The surface covered by this binder lay on the protein component of Helicobacter ribonuclease P, where a helix rich in arginine runs beside a loop near the N-terminus. The binder was a helical miniprotein of 83 residues. Every structure and effect you will see here was computed, so a prediction decided each outcome and nothing was measured at the bench.

The target sequence: MLDELRAEKNFPSKPYDSLKNKSEFDRVYQRGFKKHNSFFSLFVLDASKEPSHFKNPFFCRLKDTEKSCLLGLSVSKKVGNAVKRNLIKRRLRSLVLKHASLCQGFALVFVPKKDCERLDFLTLEKHFLEMLISIKGYMNKKEKGTNHTYAKP

The starting binder: GKEEEKIIDEIVDIAFKLAREPKDEDQERVIKLLEKLGIKNEEIIDNVIDNLIIMALKLSEKEVRKLAKKLLKKAIKEEEELQ

Here is the predicted structure of the unmutated complex.
Amino acid sequence: MLDELRAEKNFPSKPYDSLKNKSEFDRVYQRGFKKHNSFFSLFVLDASKEPSHFKNPFFCRLKDTEKSCLLGLSVSKKVGNAVKRNLIKRRLRSLVLKHASLCQGFALVFVPKKDCERLDFLTLEKHFLEMLISIKGYMNKKEKGTNHTYAKP
Amino acid sequence: GKEEEKIIDEIVDIAFKLAREPKDEDQERVIKLLEKLGIKNEEIIDNVIDNLIIMALKLSEKEVRKLAKKLLKKAIKEEEELQ
């Protein structure tokens, strides 16, 4: 029902699409890069560089929907009650909304831990940005490990 | 009425705060305001807050106030259908 409002042309659309099932989450867990601390784990898969096999759903969805990224939130009931879990989910969605350009081409999964609810947004944001920068660094090192570099002037 | 318009205006004001920095007290306040409008279902509340934040991130305050009225009226109707 609220999706009817989203179909109206003057309503803004989300820059991300959600991961829809266990298979999609598992693909990010298995193929993505991971960083974690005492507050949450972050998995990041570069879906734009996944093999362009005809059965790669992440590649097709990013191209077909014009979304920046794919987002999954894995919030265990152990983390807190429904109110606390929803607060965490909203904060994590807000990170991706705010930083969508930094997430371009990625499938991301956040796995918050019990202590994550104690963070304010700015601290959570700092942790997220640090992890994302680190993961991008690993991605660049793996890419250069093929001994392929562009000649620069 | 006028009471509802005041509540909607406060919700929009807080949505801009949440878009800048989601704080627990601001979220709790919005939830209470939504309850005053008759919206109690947790999934409806989540969708309303998420859409308000998205609108506040991308649109002017004037545009958000117009769209928030439409959003909240549809959320109230959706809540009534659940009862």

In the starting model, the binder's third helix lay across this surface, with D46 and D50 pairing with target R90 and R93, and I54 resting against target P12, K14 and L97. Its second helix met target L87, R90 and R91, and its fourth followed the target's N-terminal stretch. At each step we compare a substitution with the reference, meaning the best design up to that point.

We begin with E25K, which was probably indistinguishable from the reference in predicted binding. Position 25, in the binder's second helix, had no lasting contact with the target as either glutamate or lysine. Binder D24 lost its contact with target L87, and binder K74 its salt bridge to target E4, at no apparent cost. The substitution was set aside.

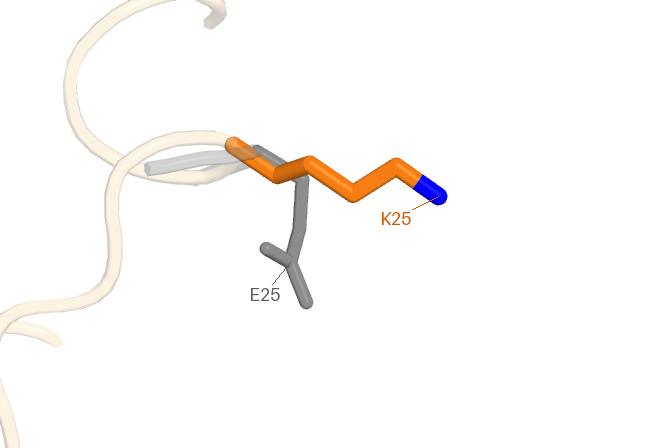
E25K, with the old side chain in gray and the new one in orange; target residues, blue in these close-ups, are too distant to be drawn here. Here and below, any dashes link polar atoms that lie close in one sampled model; some don't hold up in repeat predictions, and the text doesn't count them.

In the N47D variant, modelled recognition of the target was intact, and the reference stayed. The asparagine, in the third helix, had only grazed target L2. The aspartate settled against L2 and formed salt bridges with target R6 and K14. Why no gain? Burying a charge means stripping away its water, which may have offset the new pairings.

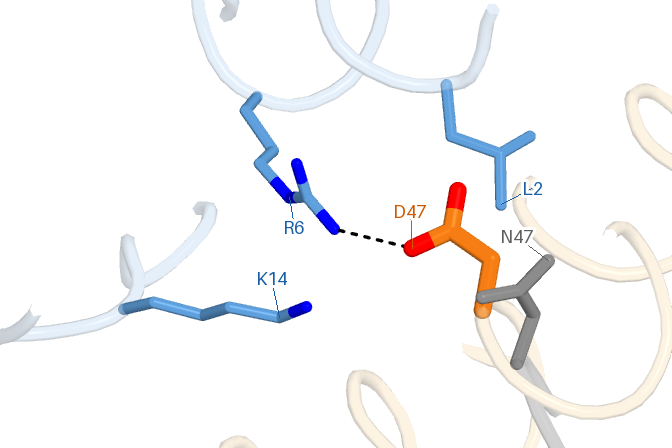
N47D with target L2, R6 and K14.

Predicted affinity for L71Y stayed about the same, so it was not kept. The leucine, in the fourth helix, had leaned on target L2 and L5. The variant could not be placed reliably on the target, so we cannot say what the tyrosine did.

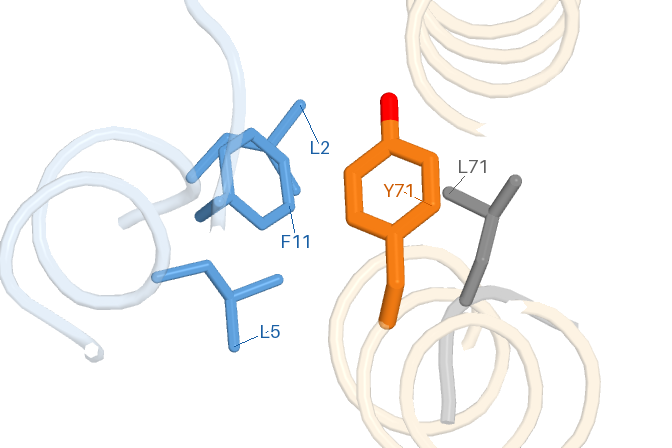
L71Y with target L2, L5 and F11.

L67E was predicted to bind more loosely than the reference. This leucine, also in the fourth helix, had lain against target F11. The variant's placement was uncertain, but a charged carboxylate is a poor partner for a phenyl ring, and losing that hydrophobic contact is a plausible cause.

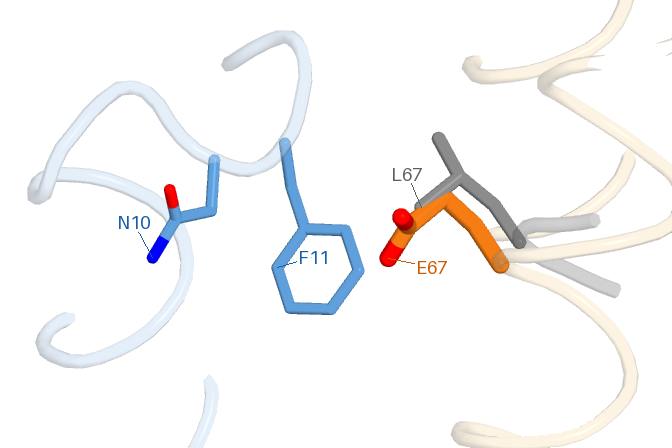
L67E with target N10 and F11.

With D50W, computed recognition was poorer. The aspartate had both touched target R93 and formed a salt bridge with it. No dependable arrangement emerged for the variant; tryptophan lacks the charge and may also have been too bulky.

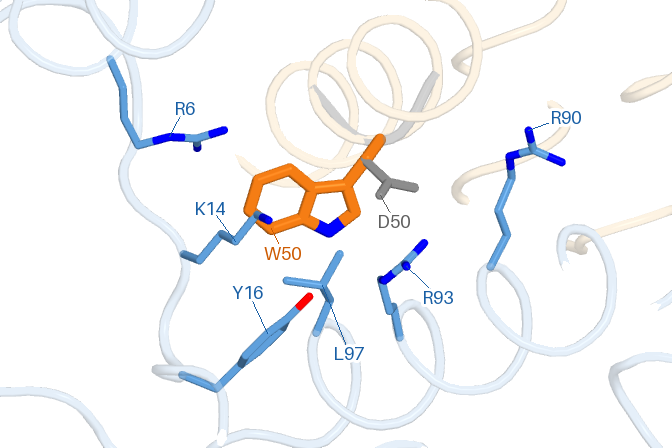
D50W laid onto the earlier design's pose, with target residues including K14, Y16, R90 and R93.

Predicted affinity for I54Y went up sharply. Where isoleucine had touched target P12, K14 and L97, tyrosine lay along the loop, against P12, S13, K14 and P15. Aromatic rings fit well against proline, which probably helped.

The whole binder also shifted. Its N47 now hydrogen-bonded to target K14, its N51 to the backbone of that lysine, and its D50 reached target L97. Meanwhile, binder E21, Q27 and I49 lost their hold on target L122, L87 and R90, respectively. The gain may therefore reflect the new seating as well as the ring itself. I54Y became the reference.

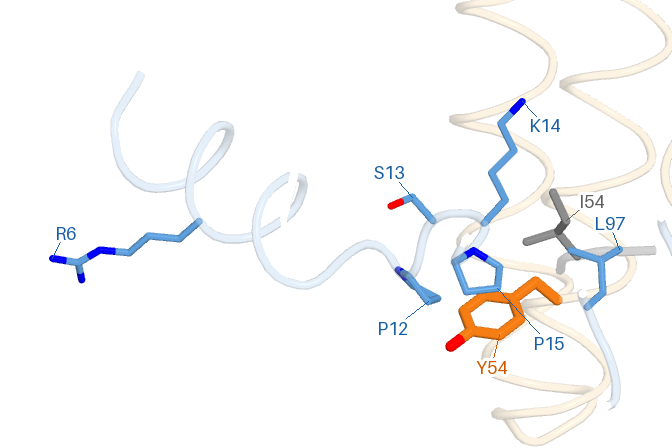
I54Y with target P12, S13, K14, P15 and L97.

D50L probably bound far more loosely than this new reference. In the shifted arrangement, the aspartate hydrogen-bonded to target Y16, paired with R93 and touched L97. Leucine can supply neither polar interaction, and the variant had no trustworthy placement.

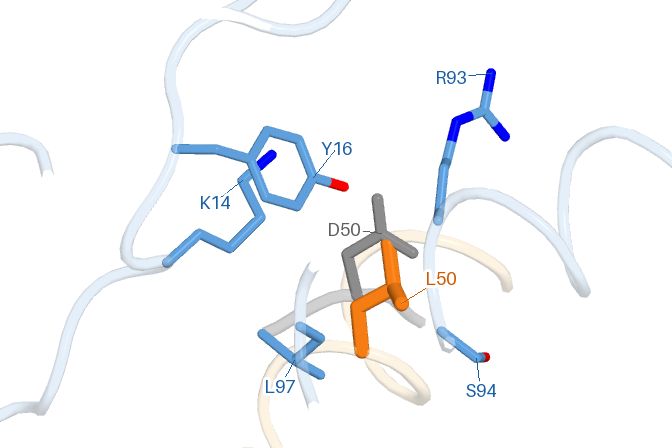
D50L with target K14, Y16, R93, S94 and L97.

In the E42Y variant, predicted recognition was poorer. The glutamate, early in the third helix, had hydrogen-bonded to target N86, whereas the tyrosine found no stable partner. The binder moved, bringing its I49 and D50 to target R90, but those contacts apparently did not compensate.

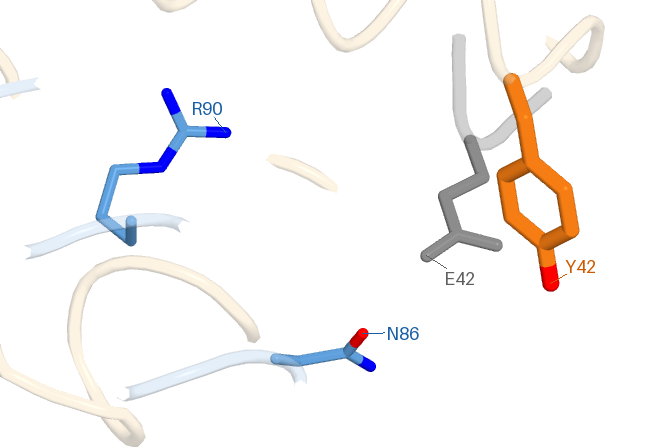
E42Y with target N86 and R90.

Predicted affinity for D50H fell steeply, and the complex could not be modelled with confidence. Histidine can form hydrogen bonds, but it has no negative charge for target R93, and its ring may have fitted badly beside Y16 and L97.

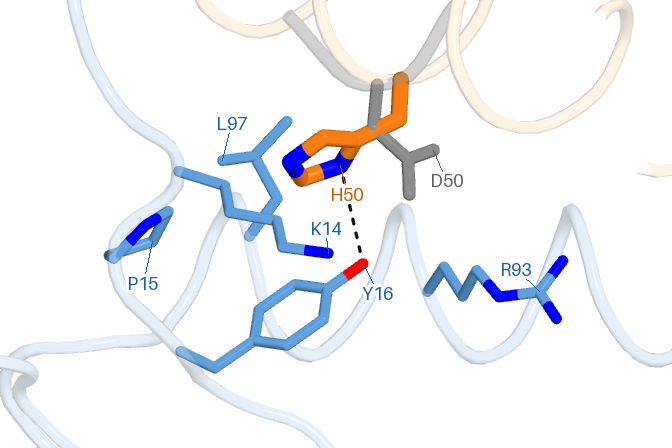
D50H with target K14, P15, Y16, R93 and L97.

Y54D was expected to bind much more loosely than the reference. Its position on the target was unresolved. Presumably a short, charged side chain could not replace the broad surface that tyrosine laid against target P12 through P15.

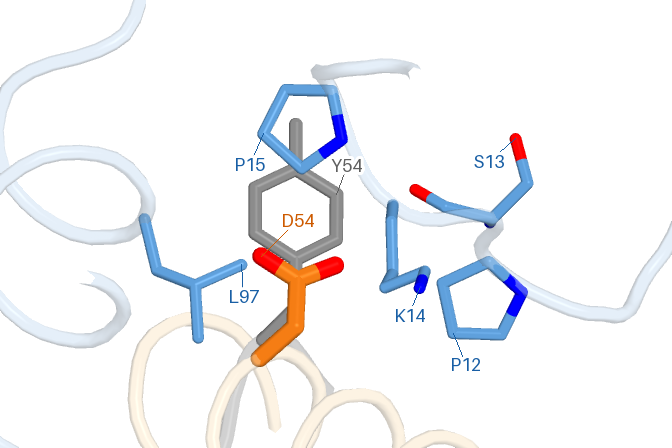
Y54D with target P12, S13, K14, P15 and L97.

With Y54H, modelled recognition was much poorer, again without a reliable placement. Notice that histidine is aromatic too. It is smaller and more polar than tyrosine, though, which suggests that the loop needed a large, mostly nonpolar face.

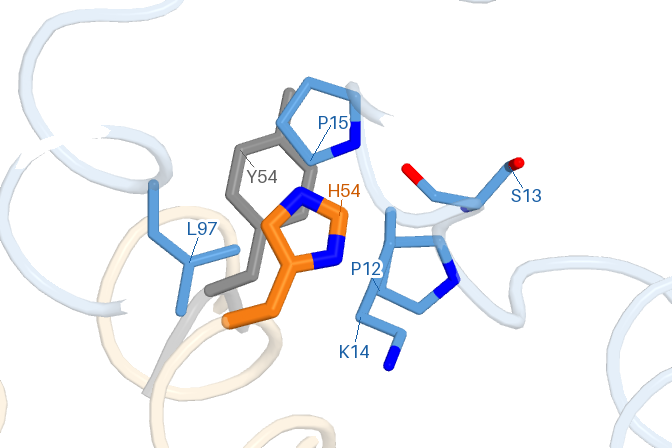
Y54H with target P12, S13, K14, P15 and L97.

Predicted affinity for D50E went down. Glutamate preserved the links to target Y16, R93 and L97 and added a salt bridge to K14. Elsewhere, binder K58, L71 and K74 picked up target P12, L5 and E4. These contacts do not explain the loss, though the longer side chain may have been strained in a space suited to aspartate.

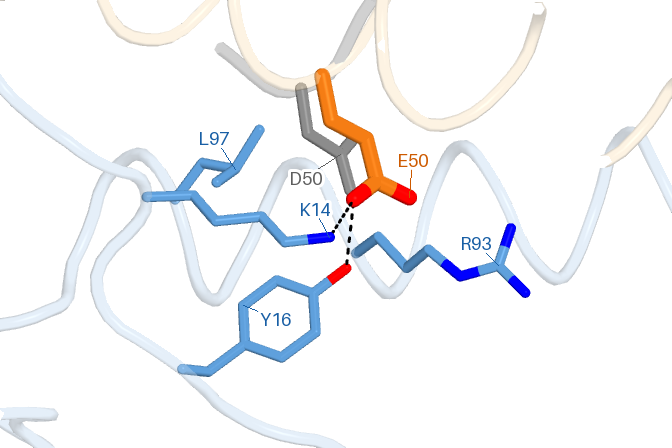
D50E with target K14, Y16, R93 and L97.

D46Y was probably far looser than the reference, by prediction. The aspartate, a turn before position 50, had formed salt bridges with target R90 and R93. Tyrosine rested against N86 and R93 but could not pair with either arginine's charge. The binder shifted so that its I49 and D50 met R90, which seemed a poor exchange.

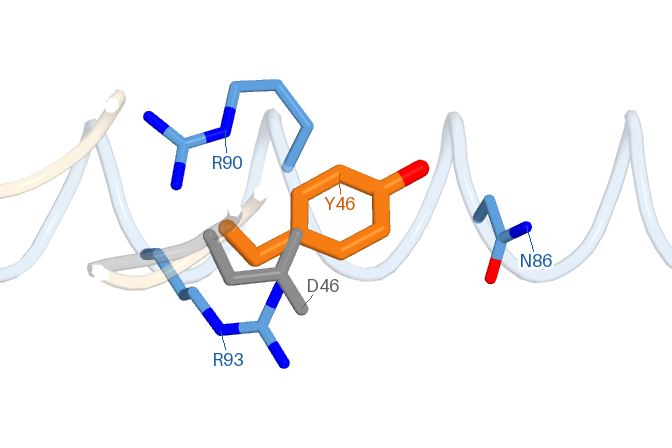
D46Y with target N86, R90 and R93.

E25K then returned, now alongside Y54, and computed recognition was better. Again neither side chain held a contact with the target. Binder Q27 regained target L87, and binder K58 met target P12 as M55 left it. Any effect was presumably indirect, and the contacts offer no clear explanation. A substitution that had been neutral in one background helped in another, and I54Y+E25K became the reference.

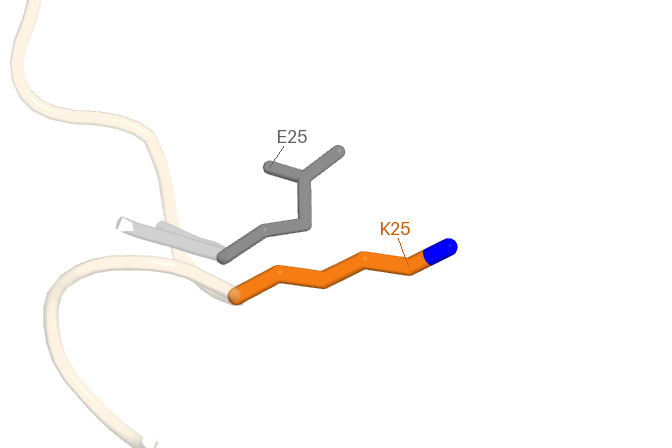
E25K, with no target residue near enough to be drawn.

Predicted affinity for Q27F rose greatly. In the second helix, glutamine had touched target L87 and R90, while phenylalanine kept to R90. An aromatic face can lie against arginine's long chain and flat, charged tip, so the quality of that contact may account for the gain. Q27F was carried into the reference.

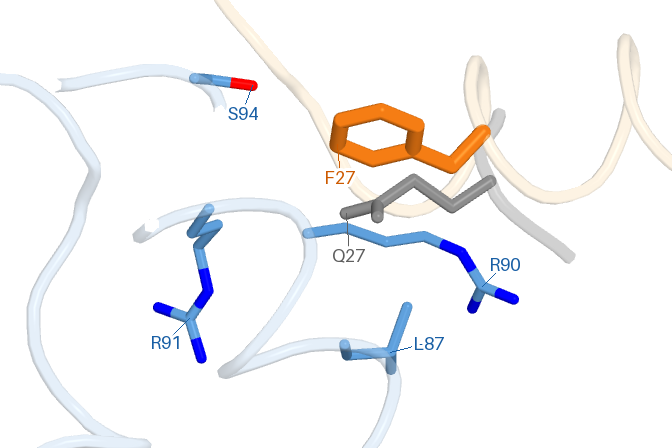
Q27F with target L87, R90, R91 and S94.

E21Q was probably no different from the reference in modelled binding, and it was not retained. The glutamate, in a binder loop, had only brushed target L122, and the glutamine made no persistent contact. Binder D50 drew against target Y16 without a clear benefit.

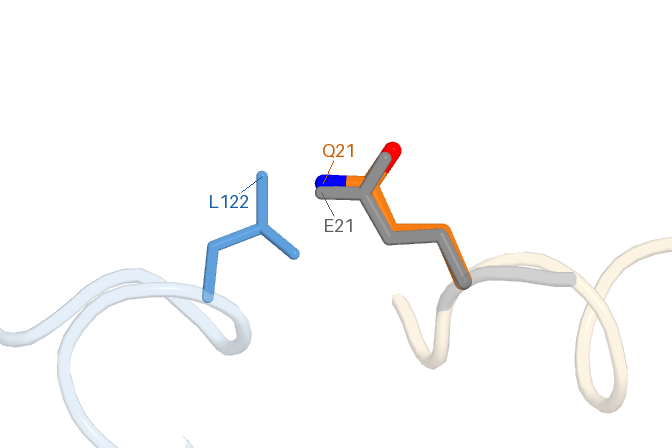
E21Q with target L122.

In the D50V variant, predicted recognition was poorer. Valine nestled among target K14, Y16, R93 and L97, but gave up the hydrogen bond and the salt bridge. Binder D46 and N51 also lost close contact with R93 and K14, respectively. Filling the space, it seems, did not replace aspartate's polar interactions.

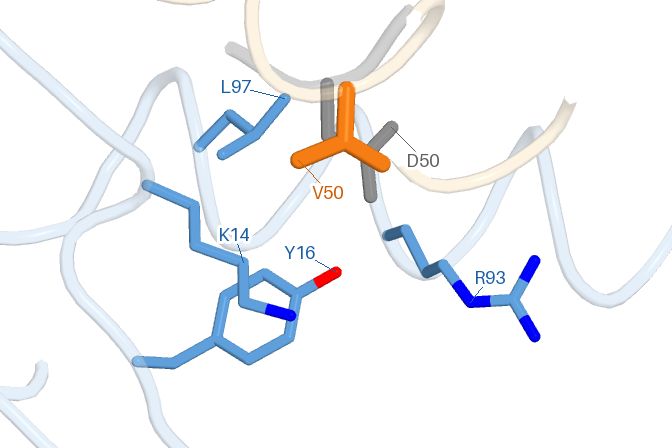
D50V with target K14, Y16, R93 and L97.

The best design overall was thus E25K+Q27F+I54Y, with a confidently modelled interface and far better predicted binding than the start.

Its sequence: GKEEEKIIDEIVDIAFKLAREPKDKDFERVIKLLEKLGIKNEEIIDNVIDNLIYMALKLSEKEVRKLAKKLLKKAIKEEEELQ

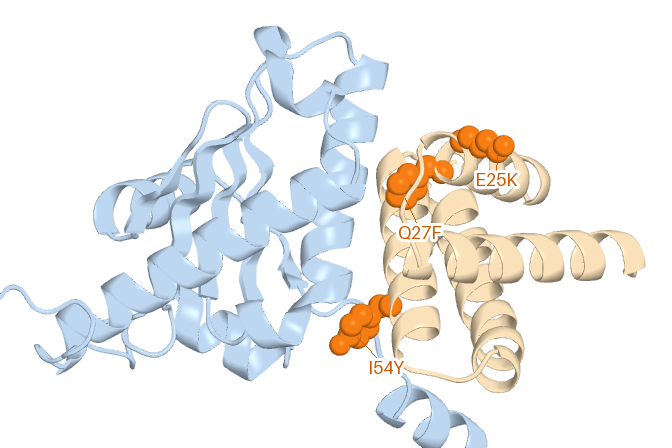
The final complex, with the target in pale blue, the binder in pale orange and the side chains that differ from the start as orange spheres.

So what did this target want from a binder? The predictions favored large aromatic side chains at two binder positions: tyrosine at 54, against the target's P12 to P15 loop and L97, and phenylalanine at 27, against target R90. Between those sites they favored aspartates, at 46 for target R90 and R93, and at 50 for R93 and Y16. Toward the edges they favored keeping E42 for target N86 and a hydrophobic L67 for target F11. Lysine at 25 helped only in the Y54 background, and the changes tried at 21, 47 and 71 made little difference.

They disfavored small polar residues at 54, tyrosine at 42 or 46, an acid at 67, and every replacement tried at 50, even glutamate. On this basic surface, the models preferred short acids in precise places, with aromatic rings on either side.